Interviewer: A phenylalanine on a target helix lies at the heart of this site, in an Orf172 DNA-binding domain-containing protein (bacteriophage T5 type) from Pricia antarctica.

The target is: MPVNDGYVYLVKLPFRNLYKIGRTQYPEVRLKGHVAGSEMLACALCPDYKTVERDLRNRYKSKLVKGREWFNLSVSQIKEVISFLNAGALDMDLLNKIAIIRKQWELIDTFLLSIQIKQRRHYSAMD

The starting nanobody is: QVQLQESGGGLVQAGGSLRLSCAASGNISSIYLVGWYRQAPGKEREFVAAIYRNGGTIYADSVKGRFTISRDNAKNTVYLQMNSLKPEDTAVYYCASNFGSYWGQGTQVTVSS

A model of the two together, with the target as the first chain:
Amino acid sequence: MPVNDGYVYLVKLPFRNLYKIGRTQYPEVRLKGHVAGSEMLACALCPDYKTVERDLRNRYKSKLVKGREWFNLSVSQIKEVISFLNAGALDMDLLNKIAIIRKQWELIDTFLLSIQIKQRRHYSAMD
Amino acid sequence: QVQLQESGGGLVQAGGSLRLSCAASGNISSIYLVGWYRQAPGKEREFVAAIYRNGGTIYADSVKGRFTISRDNAKNTVYLQMNSLKPEDTAVYYCASNFGSYWGQGTQVTVSS
């Protein structure tokens, strides 16, 4: 496997309108290292992945909120990042694993709501 | 350093077609993605289409089915075939390397009704 290959991803925090653009060689491990309820919206195998991540962060630098990796992206910007990542490379086995992890997080989030009020965040399928 | 040169813009009637070209020179090996963007008067620059070195393509919803991006590696050139043009497609069109590391100077496309 080429040494410069790796994954670039987009993660949403569960309680805030904050999005992380990041990179990893181990996306399943990396997802588990995020706050419970985090959602990996896209994850793509990219050649030259360190450069791709840097360039994506620079593209949205006017939206940077925290550190060098957390952004307050608009709905159109979220869709744009997902489109760029999905067009670069698709790994159907990884996408299936991400979908399973997302379902597990949704179940945990629903459970917390049934015991206590969900953090006043509510989104329908807008945009 | 990368240099990008757009060409192929012009005036065309609605329903017509144009083909834009973006010729790249300089450090070509550093380019993994070439994209087309456009800016109409009074509007923000917006994404149109892009092509990865591996052949993956992305299109904005507003141009899907009408525009086709392609590349000719022998000429280091990316093309944007624009069909079924609408007055709303009137803009200055720019090509850019990667996610905006280098930009061309732009080429005007004007679509008359």

How do they meet?

Designer: That phenylalanine, target F84, touches binder L33, F47, I58 and F99, while its backbone hydrogen-bonds to binder Y52. Nearby, binder Y32 and Y37 hydrogen-bond to target D55 and R59, respectively. Numbering is sequential along each chain, not by an antibody scheme. All structures and binding outcomes here are computed, not measured.

Interviewer: Call the best design so far the parent. With T57W/I58H, does the binder attach better?

Designer: No, it is predicted to attach far less well. In the parent's CDR2, T57 grazes target A87, and I58 lies against S83, F84 and A87. The variant has no reliable pose. Rings may crowd this helix, though neither substitution can be singled out.

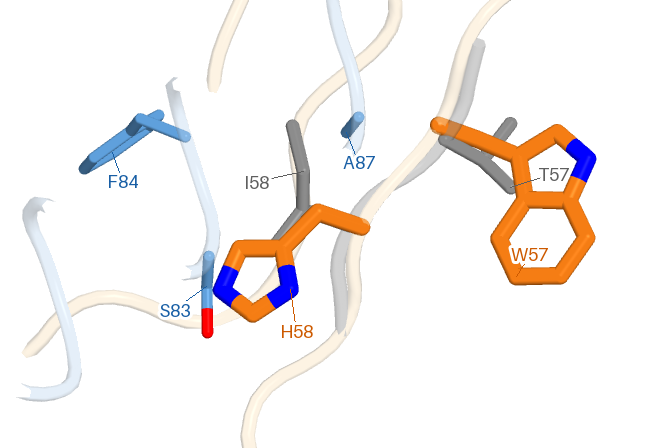
T57W/I58H overlaid on the parent's pose by target S83, F84 and A87, with old side chains gray, new ones orange and target residues blue. In every panel, a dashed line is a polar contact in that particular model; the discussion ignores those that don't recur across predictions.

Interviewer: Does N54I/N98H improve, impair or maintain binding?

Designer: It likely impairs it greatly, leaving the placement uncertain. Isoleucine cannot reproduce binder N54's hydrogen bond to the target G88 backbone, but changing N98, which brushes target D55, may matter too.

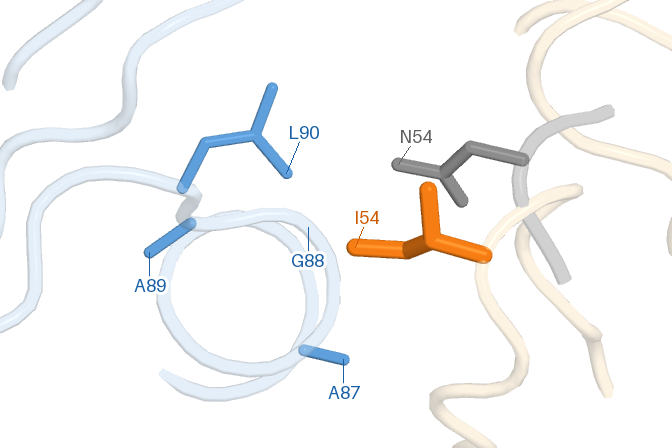
N54I beside target A87, G88, A89 and L90.

Interviewer: Y52R/F99Y: good idea or bad?

Designer: Bad; predicted binding drops sharply, and no clear pose emerges. Binder Y52 covers target A87 and G88, while F99 in CDR3 nestles among target D55, L56, R59 and F84. Either change could disturb that packing.

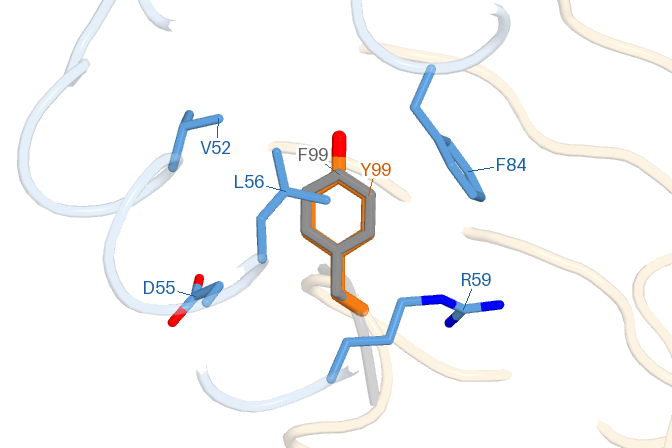
F99Y overlaid on the parent's pose, by target D55, L56, R59 and F84.

Interviewer: Is Y32Q/N98H favourable?

Designer: No, it is computed to be strongly unfavourable. Y32 in CDR1 rests on target V52 while bonding to D55. Glutamine may not do both jobs, but with an uncertain pose and two substitutions, the cause stays open.

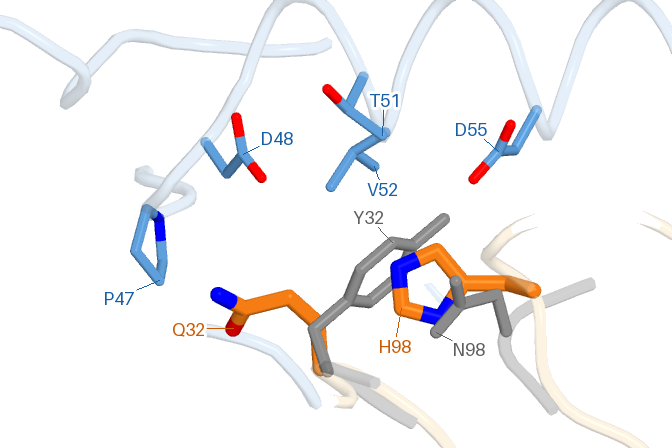
Y32Q/N98H overlaid on the parent's pose, by target V52 and D55.

Interviewer: Does the binder attach better with Y52T?

Designer: No, it is expected to attach less well. Its placement becomes doubtful, perhaps because threonine is too short to reach the target F84 backbone and cover A87 and G88.

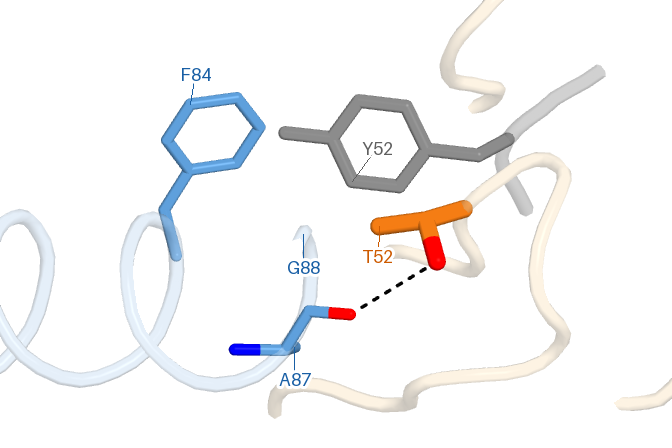
Y52T beside target F84, A87 and G88.

Interviewer: What is your estimate for T57G/F99P?

Designer: It likely impairs binding severely. Glycine removes the side chain near target A87, and proline the aromatic ring against L56 and F84. Both alter backbone flexibility, and no dependable pose remains.

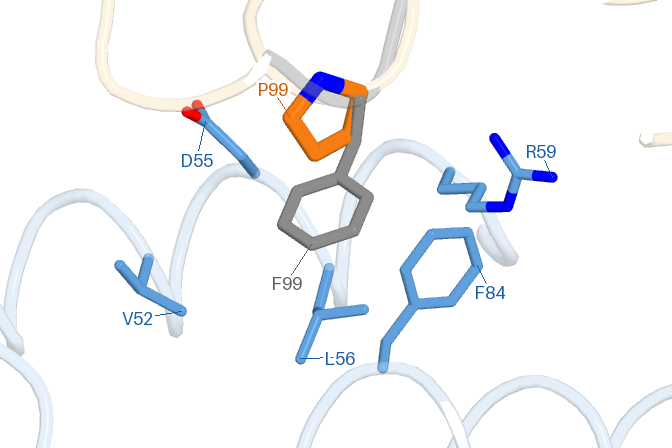
F99P overlaid on the parent's pose, by target L56, R59 and F84.

Interviewer: And F99P alone, good idea or bad?

Designer: Bad; modelled binding falls steeply. This substitution suffices to unsettle the pose, probably by vacating the space between target L56 and F84, and perhaps by bending CDR3.

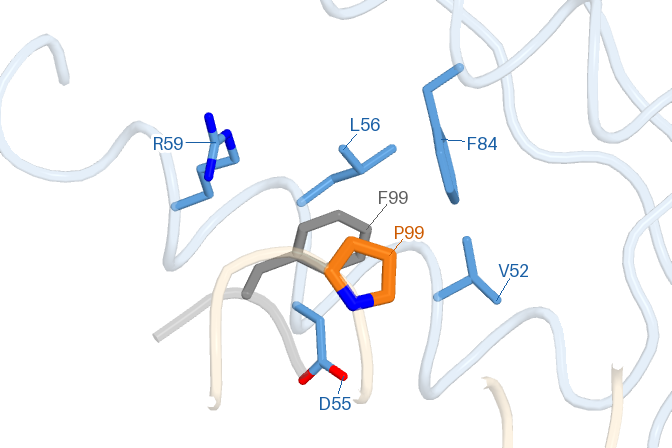
F99P beside target D55, L56, R59 and F84.

Interviewer: Is Y32F a favourable change?

Designer: No, it is predicted to be very unfavourable, with no convincing pose. The ring stays and only the hydroxyl goes, suggesting that the hydrogen bond to target D55 matters greatly.

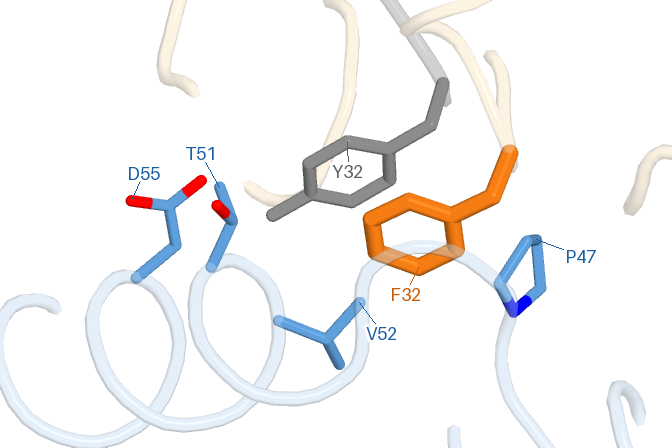
Y32F beside target T51, V52 and D55.

Interviewer: Does F99Y alone make the binder attach better?

Designer: No, predicted attachment is far weaker, and the pose is unresolved. The added hydroxyl may be costly to bury against the target's greasy L56 and F84.

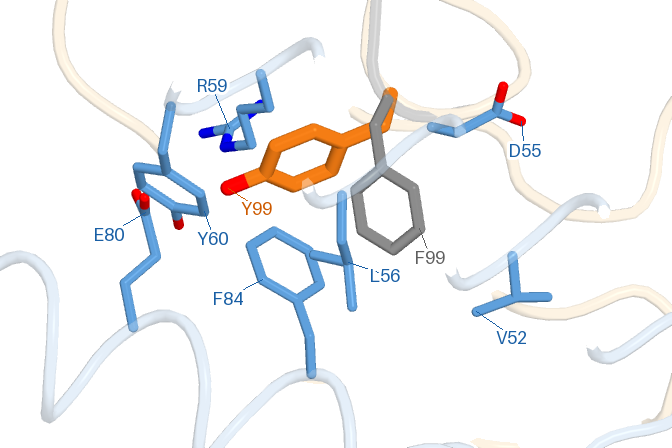
F99Y overlaid on the parent's pose, by target L56, Y60, E80 and F84.

Interviewer: Would F99H improve, impair or maintain binding?

Designer: It likely impairs it, and the placement is unsure. Histidine keeps a flat ring but is smaller and more polar, presumably a poorer match for target L56 and F84.

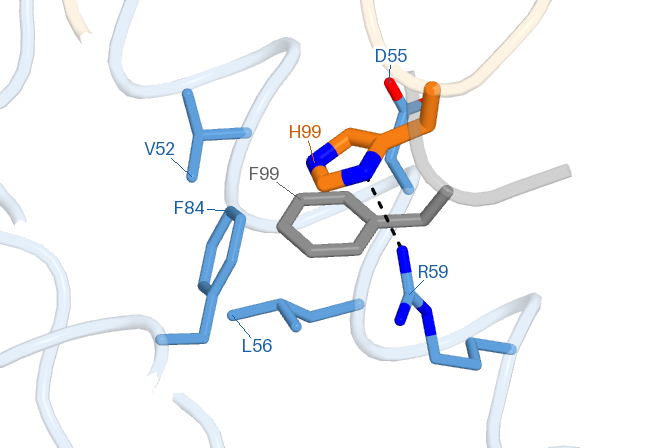
F99H beside target D55, L56, R59 and F84.

Interviewer: L33F: good or bad for binding?

Designer: Bad; computed binding drops a long way. Binder L33 already touches target F84, so a ring may not fit there. The variant finds no trustworthy pose.

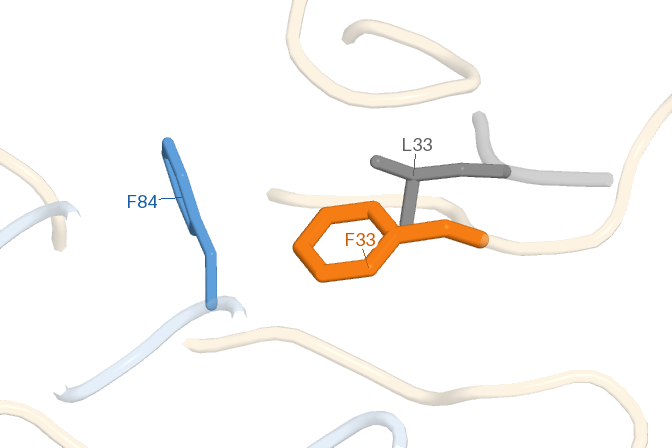
L33F beside target F84.

Interviewer: Is L33W favourable?

Designer: No, it is expected to be highly unfavourable, again without a settled pose. Tryptophan is bulkier still, which fits the idea of limited room beside target F84.

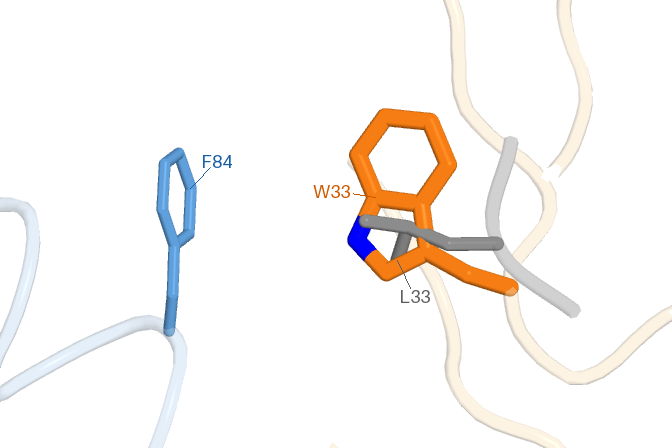
L33W beside target F84.

Interviewer: After Y32H/Y52N, is attachment better?

Designer: No, it is predicted to be much poorer, with the arrangement in doubt. Both replacements can hydrogen-bond, but may fall short of target D55 and the F84 backbone, which the tyrosines reach. Their effects cannot be separated.

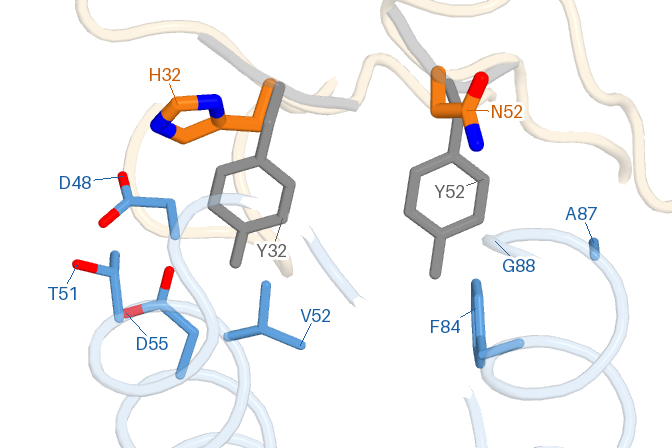
Y32H/Y52N overlaid on the parent's pose, by target V52, D55, F84 and A87.

Interviewer: How do you estimate Y32N affects binding?

Designer: It likely impairs it heavily, and no firm pose appears. Asparagine is polar, but probably too small to cover target V52 while reaching D55.

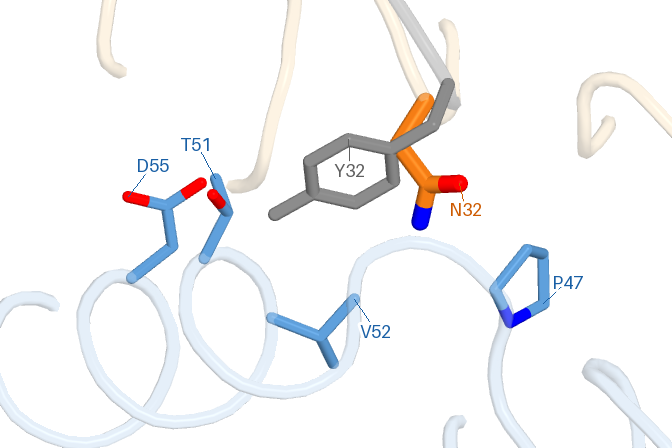
Y32N overlaid on the parent's pose, by target T51, V52 and D55.

Interviewer: Is Y32K a good idea or a bad one?

Designer: A bad one; predicted binding plunges. Lysine could in principle pair with target D55, yet no credible pose results. Charge apparently cannot replace a hydroxyl held on a rigid ring.

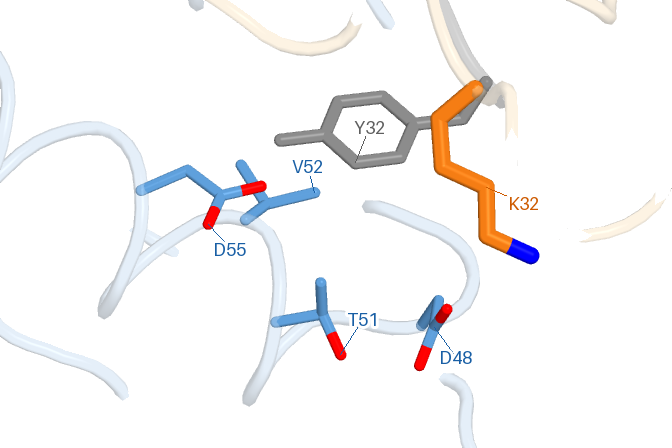
Y32K overlaid on the parent's pose, by target D48, V52 and D55.

Interviewer: Would I58V/F99I be favourable?

Designer: No, it is modelled as very unfavourable, with no secure placement. Both positions stay hydrophobic but shrink, which may loosen their packing around target F84. Either could be responsible.

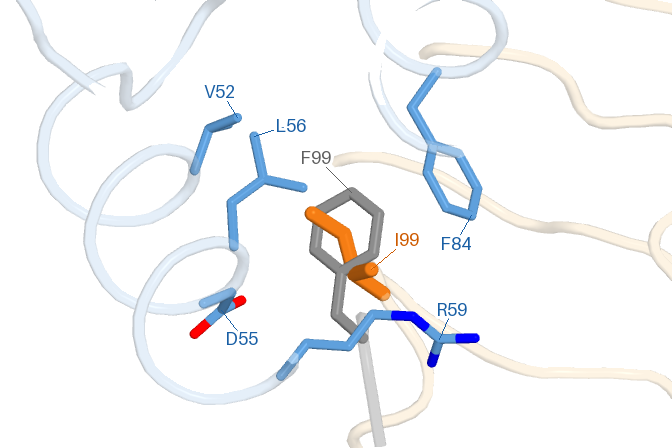
F99I beside target L56, R59 and F84.

Interviewer: The parent is still the starting design. Does it attach better with L33V?

Designer: Yes, it is predicted to attach better. Unlike leucine, valine makes no lasting contact with target F84 or any other target residue, while binder N54 gains a hydrogen bond to the target A89 backbone. Since larger residues fare badly here, less bulk may let neighbouring loops settle. This variant becomes the parent.

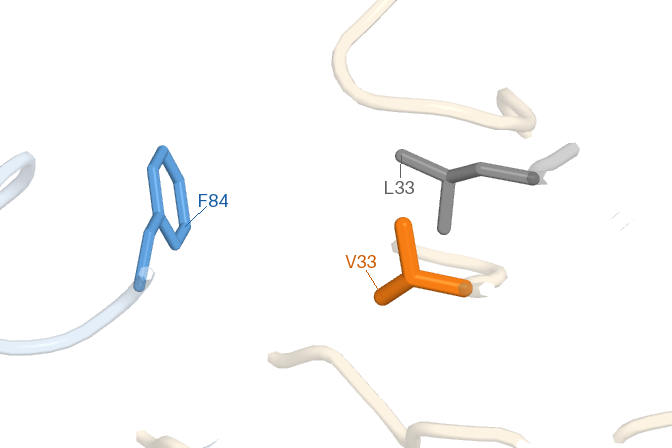
L33V beside target F84.

Interviewer: On that parent, G56S/I58L: good idea or bad?

Designer: Good; predicted affinity rises greatly. Binder G56 only grazes target A87, whereas serine hydrogen-bonds to its backbone. Leucine keeps isoleucine's contacts with target S83, F84 and A87. The new N54 bond disappears, as does the packing of binder Y52 against F84 and of F99 against D55. The serine bond or leucine's shape may outweigh those losses, but neither is isolated. Both substitutions join the parent.

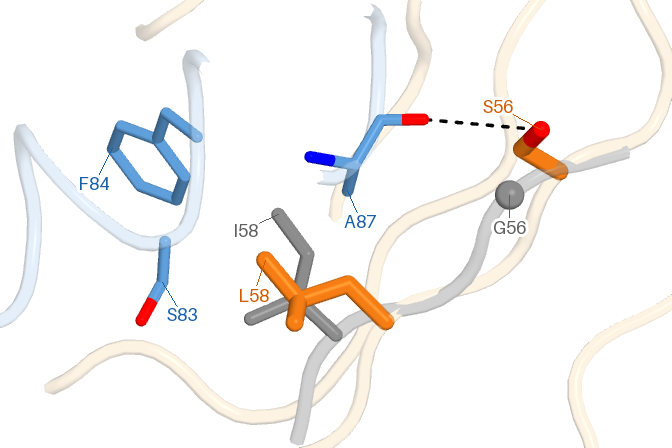
G56S/I58L beside target S83, F84 and A87.

Interviewer: Is adding N98H favourable?

Designer: No, it is predicted to be strongly unfavourable, so the parent stands. Binder N98 only skims target D55, and the contacts do not explain why the pose becomes unreliable. This substitution may also have hurt the earlier pairs containing it.

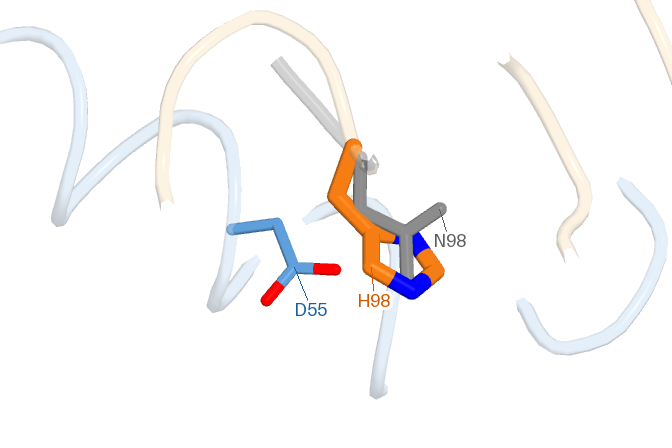
N98H overlaid on the parent's pose, by target D55.

Interviewer: Which design comes out best overall?

Designer: L33V/G56S/I58L, which has a confidently modelled interface and is predicted to bind far better than the start.

Its sequence is: QVQLQESGGGLVQAGGSLRLSCAASGNISSIYVVGWYRQAPGKEREFVAAIYRNGSTLYADSVKGRFTISRDNAKNTVYLQMNSLKPEDTAVYYCASNFGSYWGQGTQVTVSS

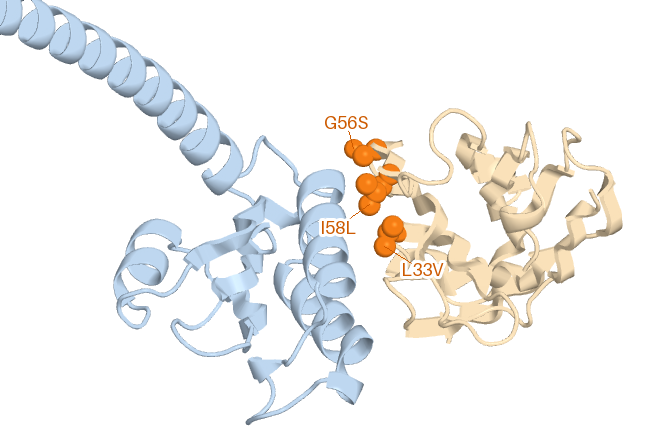
The final complex, with the target pale blue, the binder pale orange and the L33V/G56S/I58L side chains as orange spheres.

Interviewer: What does this target want from a binder?

Designer: The predictions favour hydrophobic packing around target F84, supplied by binder F47, L58 and F99, with a small valine at 33. They also favour hydroxyl-bearing residues with specific partners: binder Y32 with target D55, Y52 with the F84 backbone, and S56 with the A87 backbone, although S56 and L58 are supported only as a pair.

Around that core, the final model has binder R53 in a salt bridge with target D48, binder S101 hydrogen-bonded to D55, and binder Y37 against target R59, which also bonds to the backbone of binder F99.

The predictions argue against replacing either tyrosine at binder 32 or 52, putting large rings at 33 or histidine at 98, and exchanging F99 for proline or a more polar ring.